Designing a nanobody against TsaE

The target was TsaE from Pseudomonadota, a bacterial protein that helps make the tRNA modification threonylcarbamoyladenosine. The site combined loops with a helical stretch rich in glutamate, and the binder was a nanobody of 116 residues. All structures and binding effects described here were inferred by computation rather than observed.

Target sequence: MKSYLATSEDTEQFGAKLWQVLPPKALVFLQGDLGAGKTTLVRGFLRAGGFSGAIKSPTYTLVEEYSIGTQKIFHFDLYRLSEPEELEWIGINDYFDQNSLCFIEWPTKGAGFLPMPDYEISLMNHGSGRQIIMQTLKNL

Starting nanobody: QVQLQESGGGLVQAGGSLRLSCAASGNVSSIDAMGWYRQAPGKEREFVAGIFRSHTSYADSVKGRFTISRDNAKNTVYLQMNSLKPEDTAVYYCAALSLIFRKRYWGQGTQVTVSS

Computed backbone of the complex, before any changes:
Amino acid sequence: MKSYLATSEDTEQFGAKLWQVLPPKALVFLQGDLGAGKTTLVRGFLRAGGFSGAIKSPTYTLVEEYSIGTQKIFHFDLYRLSEPEELEWIGINDYFDQNSLCFIEWPTKGAGFLPMPDYEISLMNHGSGRQIIMQTLKNL
Amino acid sequence: QVQLQESGGGLVQAGGSLRLSCAASGNVSSIDAMGWYRQAPGKEREFVAGIFRSHTSYADSVKGRFTISRDNAKNTVYLQMNSLKPEDTAVYYCAALSLIFRKRYWGQGTQVTVSS
């Protein structure tokens, strides 16, 4: 699935649509360069679900946790990992084993210590805006 | 700058228990996660247990026998080791991770020897 996002408001609206289509348990990888709109996408998702609190980028905290009713959402940013095996120290798989939806920014920083995602979303520069590509990932 | 000091190692009979401690000092507010690794002679260093916020994790070989815990007031992490086996014989290293400095810190290690 491809879409053009002319503004940050369009990126938030795409995130809002994800609230309606993503299952309550899923692993979602977010690909894109610094400033591509990955956190803006997650903000749109959370606002559409009714979360009204502060939404912070997890770049320095590794993970931010949100609850919306019974729905648990974890938003990771692996940018600052030095080595992928550091995910063992934080018990990353415990987050995935919950009935939760996980967004992971910079998933390549965790290569070898992350499971295959259910979805991959890529944000790329395109003209003055962004192109977004969403894929369902399965190995056969 | 973080310094880690392990203690509590020693010699114990199989089936026995030990408790390891790791005290952190220096810029402790920069620490995001702590854990334990071990290295037996001639083997690669292996993950044992980790703690991050309220989450704990364990290697399969120690799950159910070892418990990691933390006292934030003392900046100290513990590893309670029960039902020890000769295969648990190793040097145990405390480790800490700082995301803001993108750095890993290691203690000097403490020897654990489990006699049959």

Numbering runs sequentially along each chain and follows no antibody scheme. At the start, binder Y37, F47, A95, L97 and R104 gathered around target W89. The CDR2 loop lay against target L62, V63, I90 and Y95, while CDR3 hydrogen-bonded to target R80. Each trial modified the current lead, meaning the best design up to that point.

Trial 1. L97M, in CDR3, improved predicted binding and became the current lead. Methionine rested against target E86 and W89, just as leucine had. Nearby, binder R102 traded a hydrogen bond with target S82 for one with the backbone of Y79. The flexible, unbranched methionine may have fitted more comfortably, but the contacts offered no clear explanation.

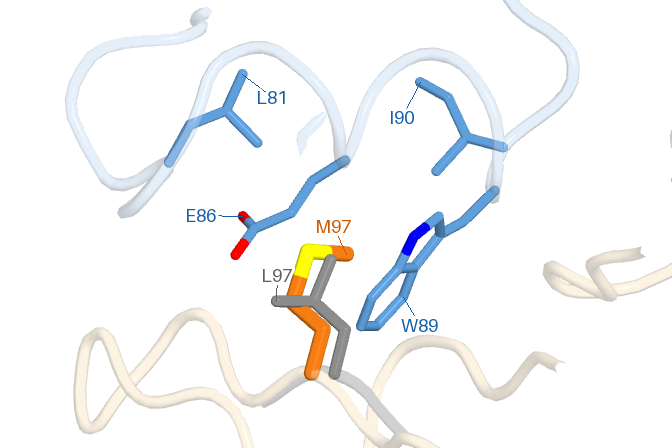
L97M beside target E86 and W89, with the old side chain in gray, the new one in orange and target residues in blue. Throughout, dashed lines are the polar contacts of just the one model drawn; the text counts only contacts that most of the models share.

Trial 2. With H55N in CDR2, the binder appeared to match the current lead in modelled binding, and the substitution was not kept. Histidine had leaned on target Y95 and hydrogen-bonded to it, whereas asparagine bonded to the target backbone at I90 and G91. One polar attachment seemingly made up for the other.

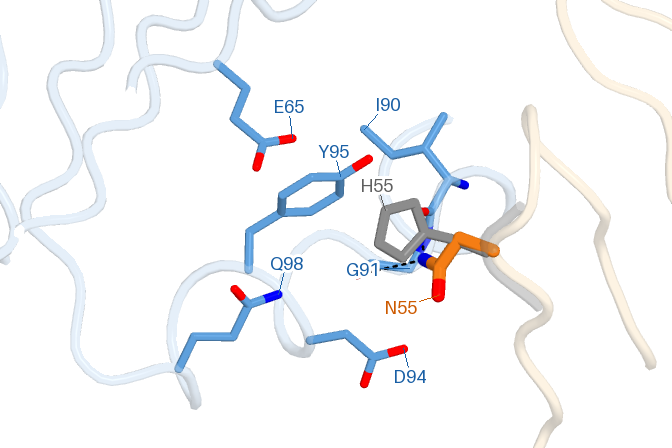
H55N with target I90, G91 and Y95.

Trial 3. For L99G, in CDR3, the predicted direction of binding was steeply downward. Leucine had nestled against target T61, L62 and R80, with its backbone hydrogen-bonded to R80. Glycine held no lasting contact, and binder I100 also lost its bond to target R80. New contacts from binder H55 and F101 did not compensate. Removing the side chain probably both uncovered a hydrophobic patch and loosened the loop.

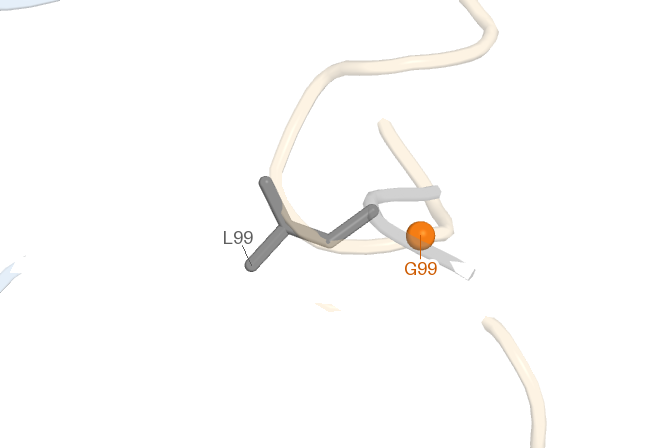
L99G, with the old binder laid onto the new pose and no target residue near enough to draw.

Trial 4. Against the current lead, H55F lost on predicted binding. Phenylalanine still lay against target Y95, but its ring could not form histidine's hydrogen bond. Since asparagine had been tolerated, hydrogen bonding seemed to matter more here than having a ring.

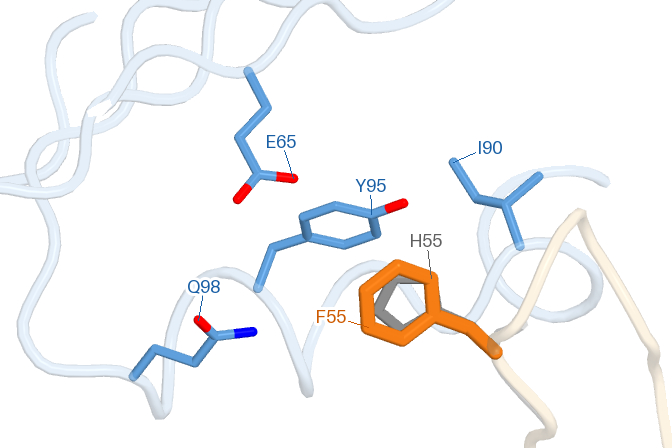
H55F with target E65, I90, Y95 and Q98.

Trial 5. H55R in CDR2 and R102S in CDR3 together improved computed binding, and both were carried forward. Binder R55 preserved the packing and hydrogen bond with target Y95 and added a salt bridge to E65. At binder position 102, arginine had touched target R80 and bonded to the Y79 backbone, but its positive charge sat near target R80 and K109. Serine removed that charge and hydrogen-bonded to both the backbone and side chain of R80. Better charge matching was plausible at either position, so neither substitution could take the credit alone.

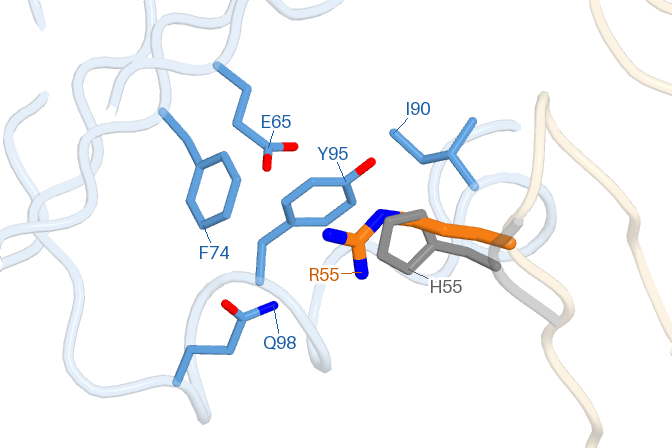
H55R with target E65, F74 and Y95.

Trial 6. With F101Y in CDR3, the binder was predicted to perform about as well as the current lead, which stayed unchanged. Both rings only grazed target R80, so the added hydroxyl presumably had little to work with.

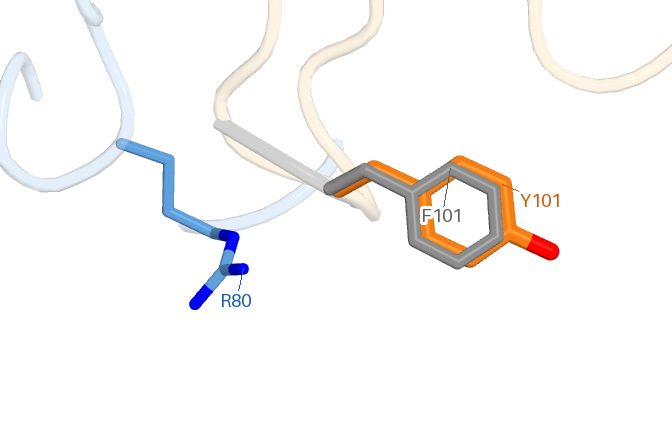
F101Y beside target R80.

Trial 7. For A95F, at the base of CDR3, expected binding moved sharply downward. Both residues contacted target W89, but with phenylalanine, binder M97, L99 and I100 lost their packing against target E86, R80 and Y60, respectively. The large ring probably overfilled alanine's space and displaced the loop.

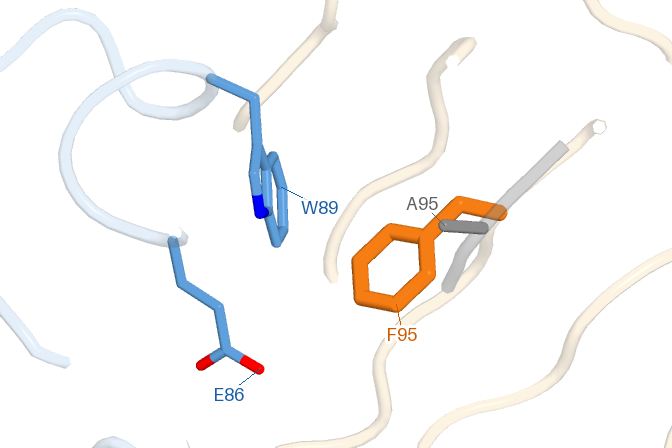
A95F with target E86 and W89.

Trial 8. Against the current lead, F52I in CDR2 lost heavily on modelled binding. Phenylalanine had spanned target L62, V63 and I90, while isoleucine reached only I90. Binder R53 also gave up its hydrogen bond to the backbone of target V63. Being hydrophobic was apparently insufficient without the reach and broad face of the ring.

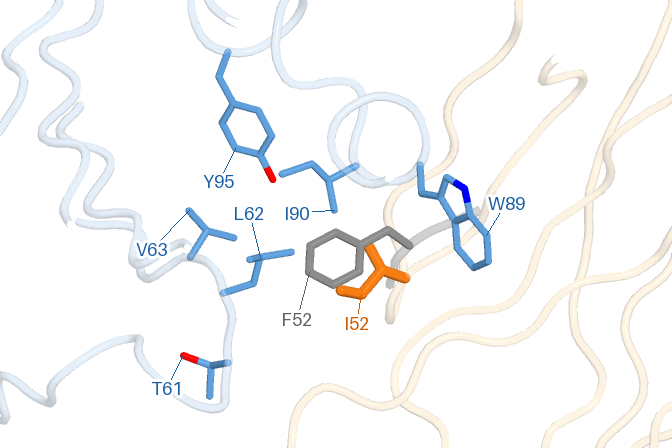
F52I with target L62, V63 and I90.

Trial 9. L99I had no appreciable effect on predicted binding, so leucine stayed. Isoleucine retained contact with target Y60 and L62, along with the backbone hydrogen bond to R80. It no longer packed against target T61 or R80, and binder S102 lost its bond to the R80 side chain. An aliphatic residue of the same size seemed to preserve what mattered.

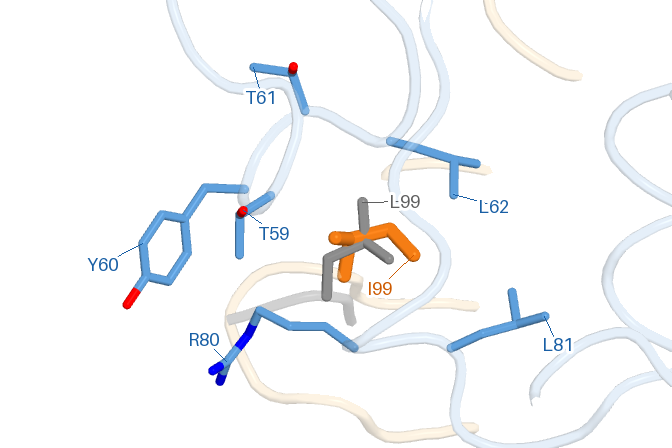
L99I with target Y60, T61, L62 and R80.

Trial 10. With S102N in place, the binder was expected to underperform the current lead. Serine's hydrogen bonds to target R80 disappeared, and asparagine merely skimmed target R80, L81 and S82. Although also polar, the longer amide probably could not reproduce the geometry of the small hydroxyl.

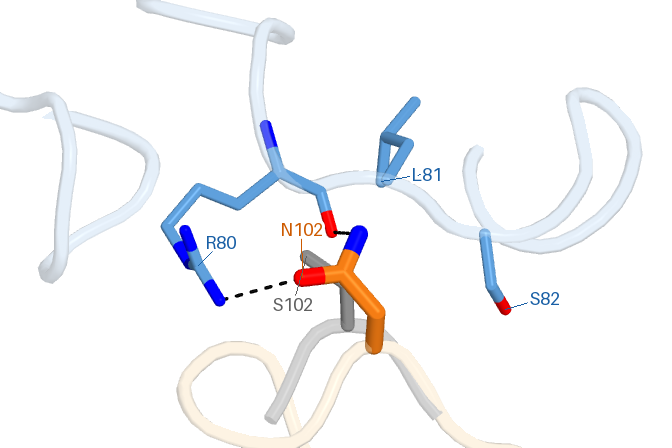
S102N with target R80, L81 and S82.

Trial 11. For G50E, in CDR2, computed binding headed far downward. Glycine had sat at the very edge of contact with target W89. The variant could not be placed reliably on the target, so its contacts were unknown. A likely difficulty was fitting a larger, negative side chain close to target W89 and the acidic E86 and E88.

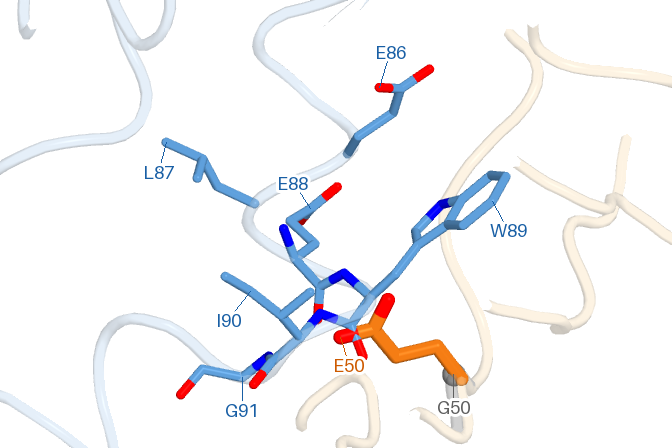
G50E laid onto the earlier design's pose, with target E86, E88 and W89.

Trial 12. Against the current lead, S57Y in CDR2 combined with A96F in CDR3 lost by a wide margin on predicted binding. Serine had hydrogen-bonded to the target backbone at E88 and W89, while tyrosine instead lay against target I90, G91 and D94. Binder residue 96 hardly met target W89 in either form. The lost bonds, the extra bulk or both may have been responsible.

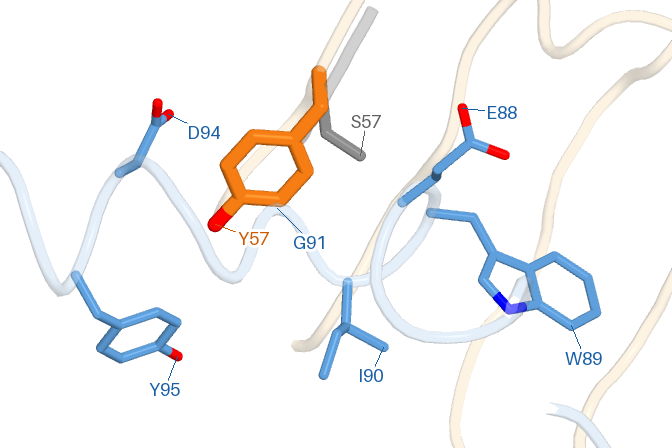
S57Y with target E88, W89, I90, G91 and D94.

Trial 13. I100R, in CDR3, left modelled binding about the same and was not adopted. Arginine gave up isoleucine's contact with target Y60 but kept the hydrogen bond from its own backbone to target R80. This suggested that the main chain mattered more here than the side chain.

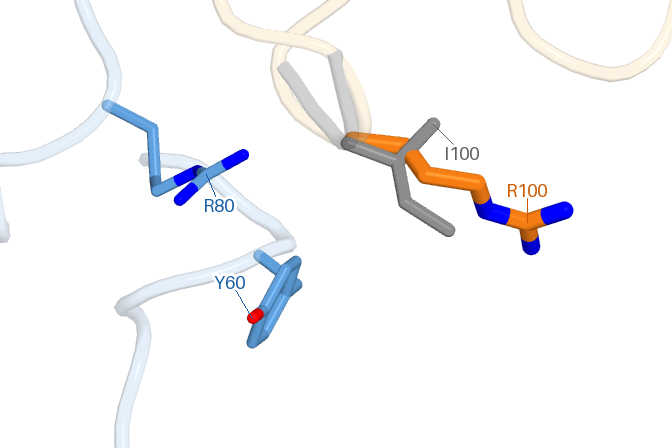
I100R with target Y60 and R80.

Trial 14. With G35A in CDR1, the binder was predicted to outbind the current lead by a large margin, and it became the new lead. Glycine had made no consistent contact, whereas alanine's methyl group met target W89. It probably filled a small gap beside the indole ring, and it may also have steadied the binder's backbone.

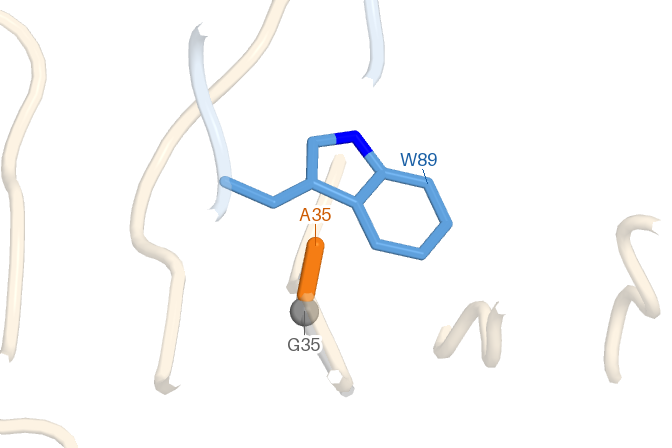
G35A beside target W89.

Trial 15. For L99N together with R104K, both in CDR3, predicted binding went strongly downward. Asparagine only brushed target R80, losing leucine's packing and backbone hydrogen bond, and binder S102 lost its bonds to R80 too. Lysine stayed against target E86 and W89 but replaced arginine's salt bridge to E85 with bridges to E83 and E86. Fresh packing by binder I100 and F101 did not rescue the design. The damage at position 99 recalled L99G, although the substitutions' separate effects were unknown.

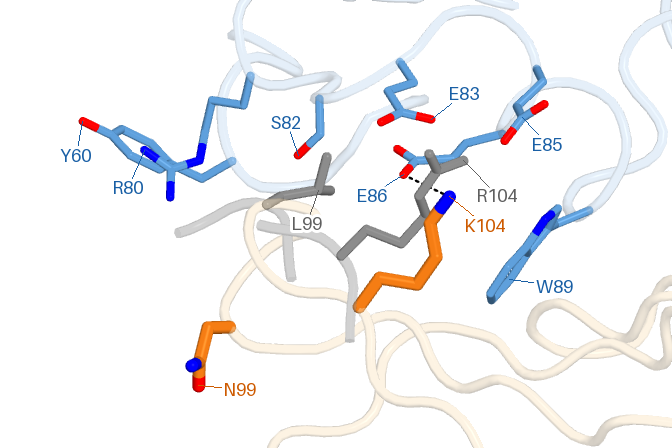
R104K and L99N with target R80, E83, E85, E86 and W89.

Trial 16. Against the current lead, L99F came out behind on computed binding. Phenylalanine kept the contacts with target L62 and R80, including the backbone hydrogen bond, and exchanged target T61 for L81. Binder S102 lost its bond to the R80 side chain, but that had also happened with the tolerated L99I. A poorer fit of the larger, flat ring was therefore the likelier cause.

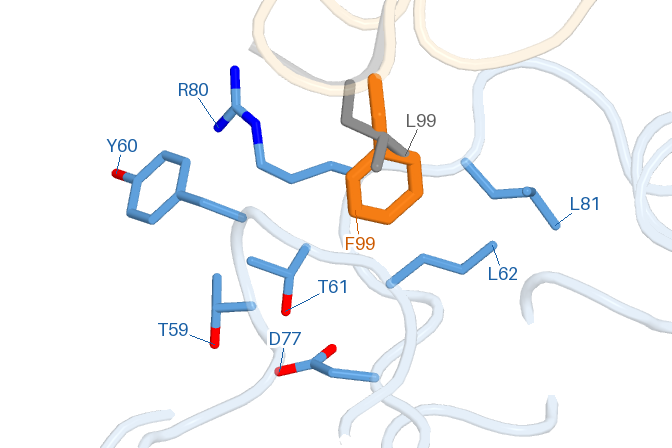
L99F with target T61, L62, R80 and L81.

The best design overall came from trial 14 and carried G35A, H55R, L97M and R102S. It was predicted to bind far better than the starting nanobody, and its interface was modelled with confidence.

Final nanobody: QVQLQESGGGLVQAGGSLRLSCAASGNVSSIDAMAWYRQAPGKEREFVAGIFRSRTSYADSVKGRFTISRDNAKNTVYLQMNSLKPEDTAVYYCAAMSLIFSKRYWGQGTQVTVSS

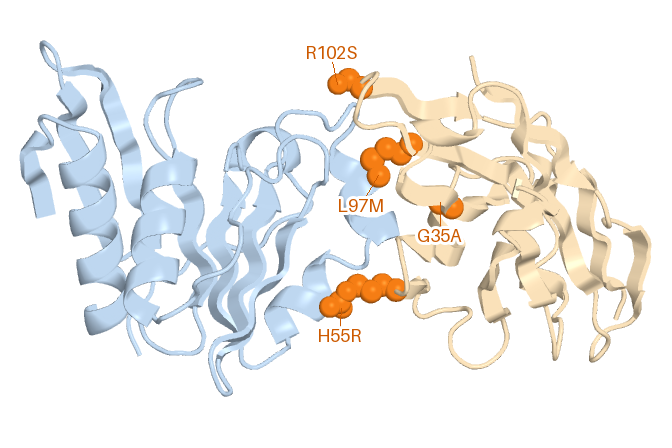
The final complex, with the target in pale blue, the binder in pale orange and the side chains changed by G35A, H55R, L97M and R102S as orange spheres.

Above all, the predictions favored a close fit around target W89, supplied by binder A35, Y37, F47, A95, M97 and R104. Size seemed critical there: alanine beat glycine at 35 and methionine beat leucine at 97, but phenylalanine at 95 and glutamate at nearby 50 were very costly. Around target L62, they favored an aromatic ring at binder position 52 and leucine or isoleucine at 99.

Among polar contacts, the predictions favored serine at binder position 102, facing target R80, and a hydrogen-bonding side chain at 55, near target Y95. Arginine served at 55, although its salt bridge to target E65 was absent from the final model. Binder R53 and S57 held the target backbone and R104 paired with target E85, though none of these was tested alone. Binder positions 100 and 101 tolerated the substitutions tried. The changes to avoid were those that crowded target W89, reduced the hydrophobic cover on target L62 or pulled CDR3 away from target R80.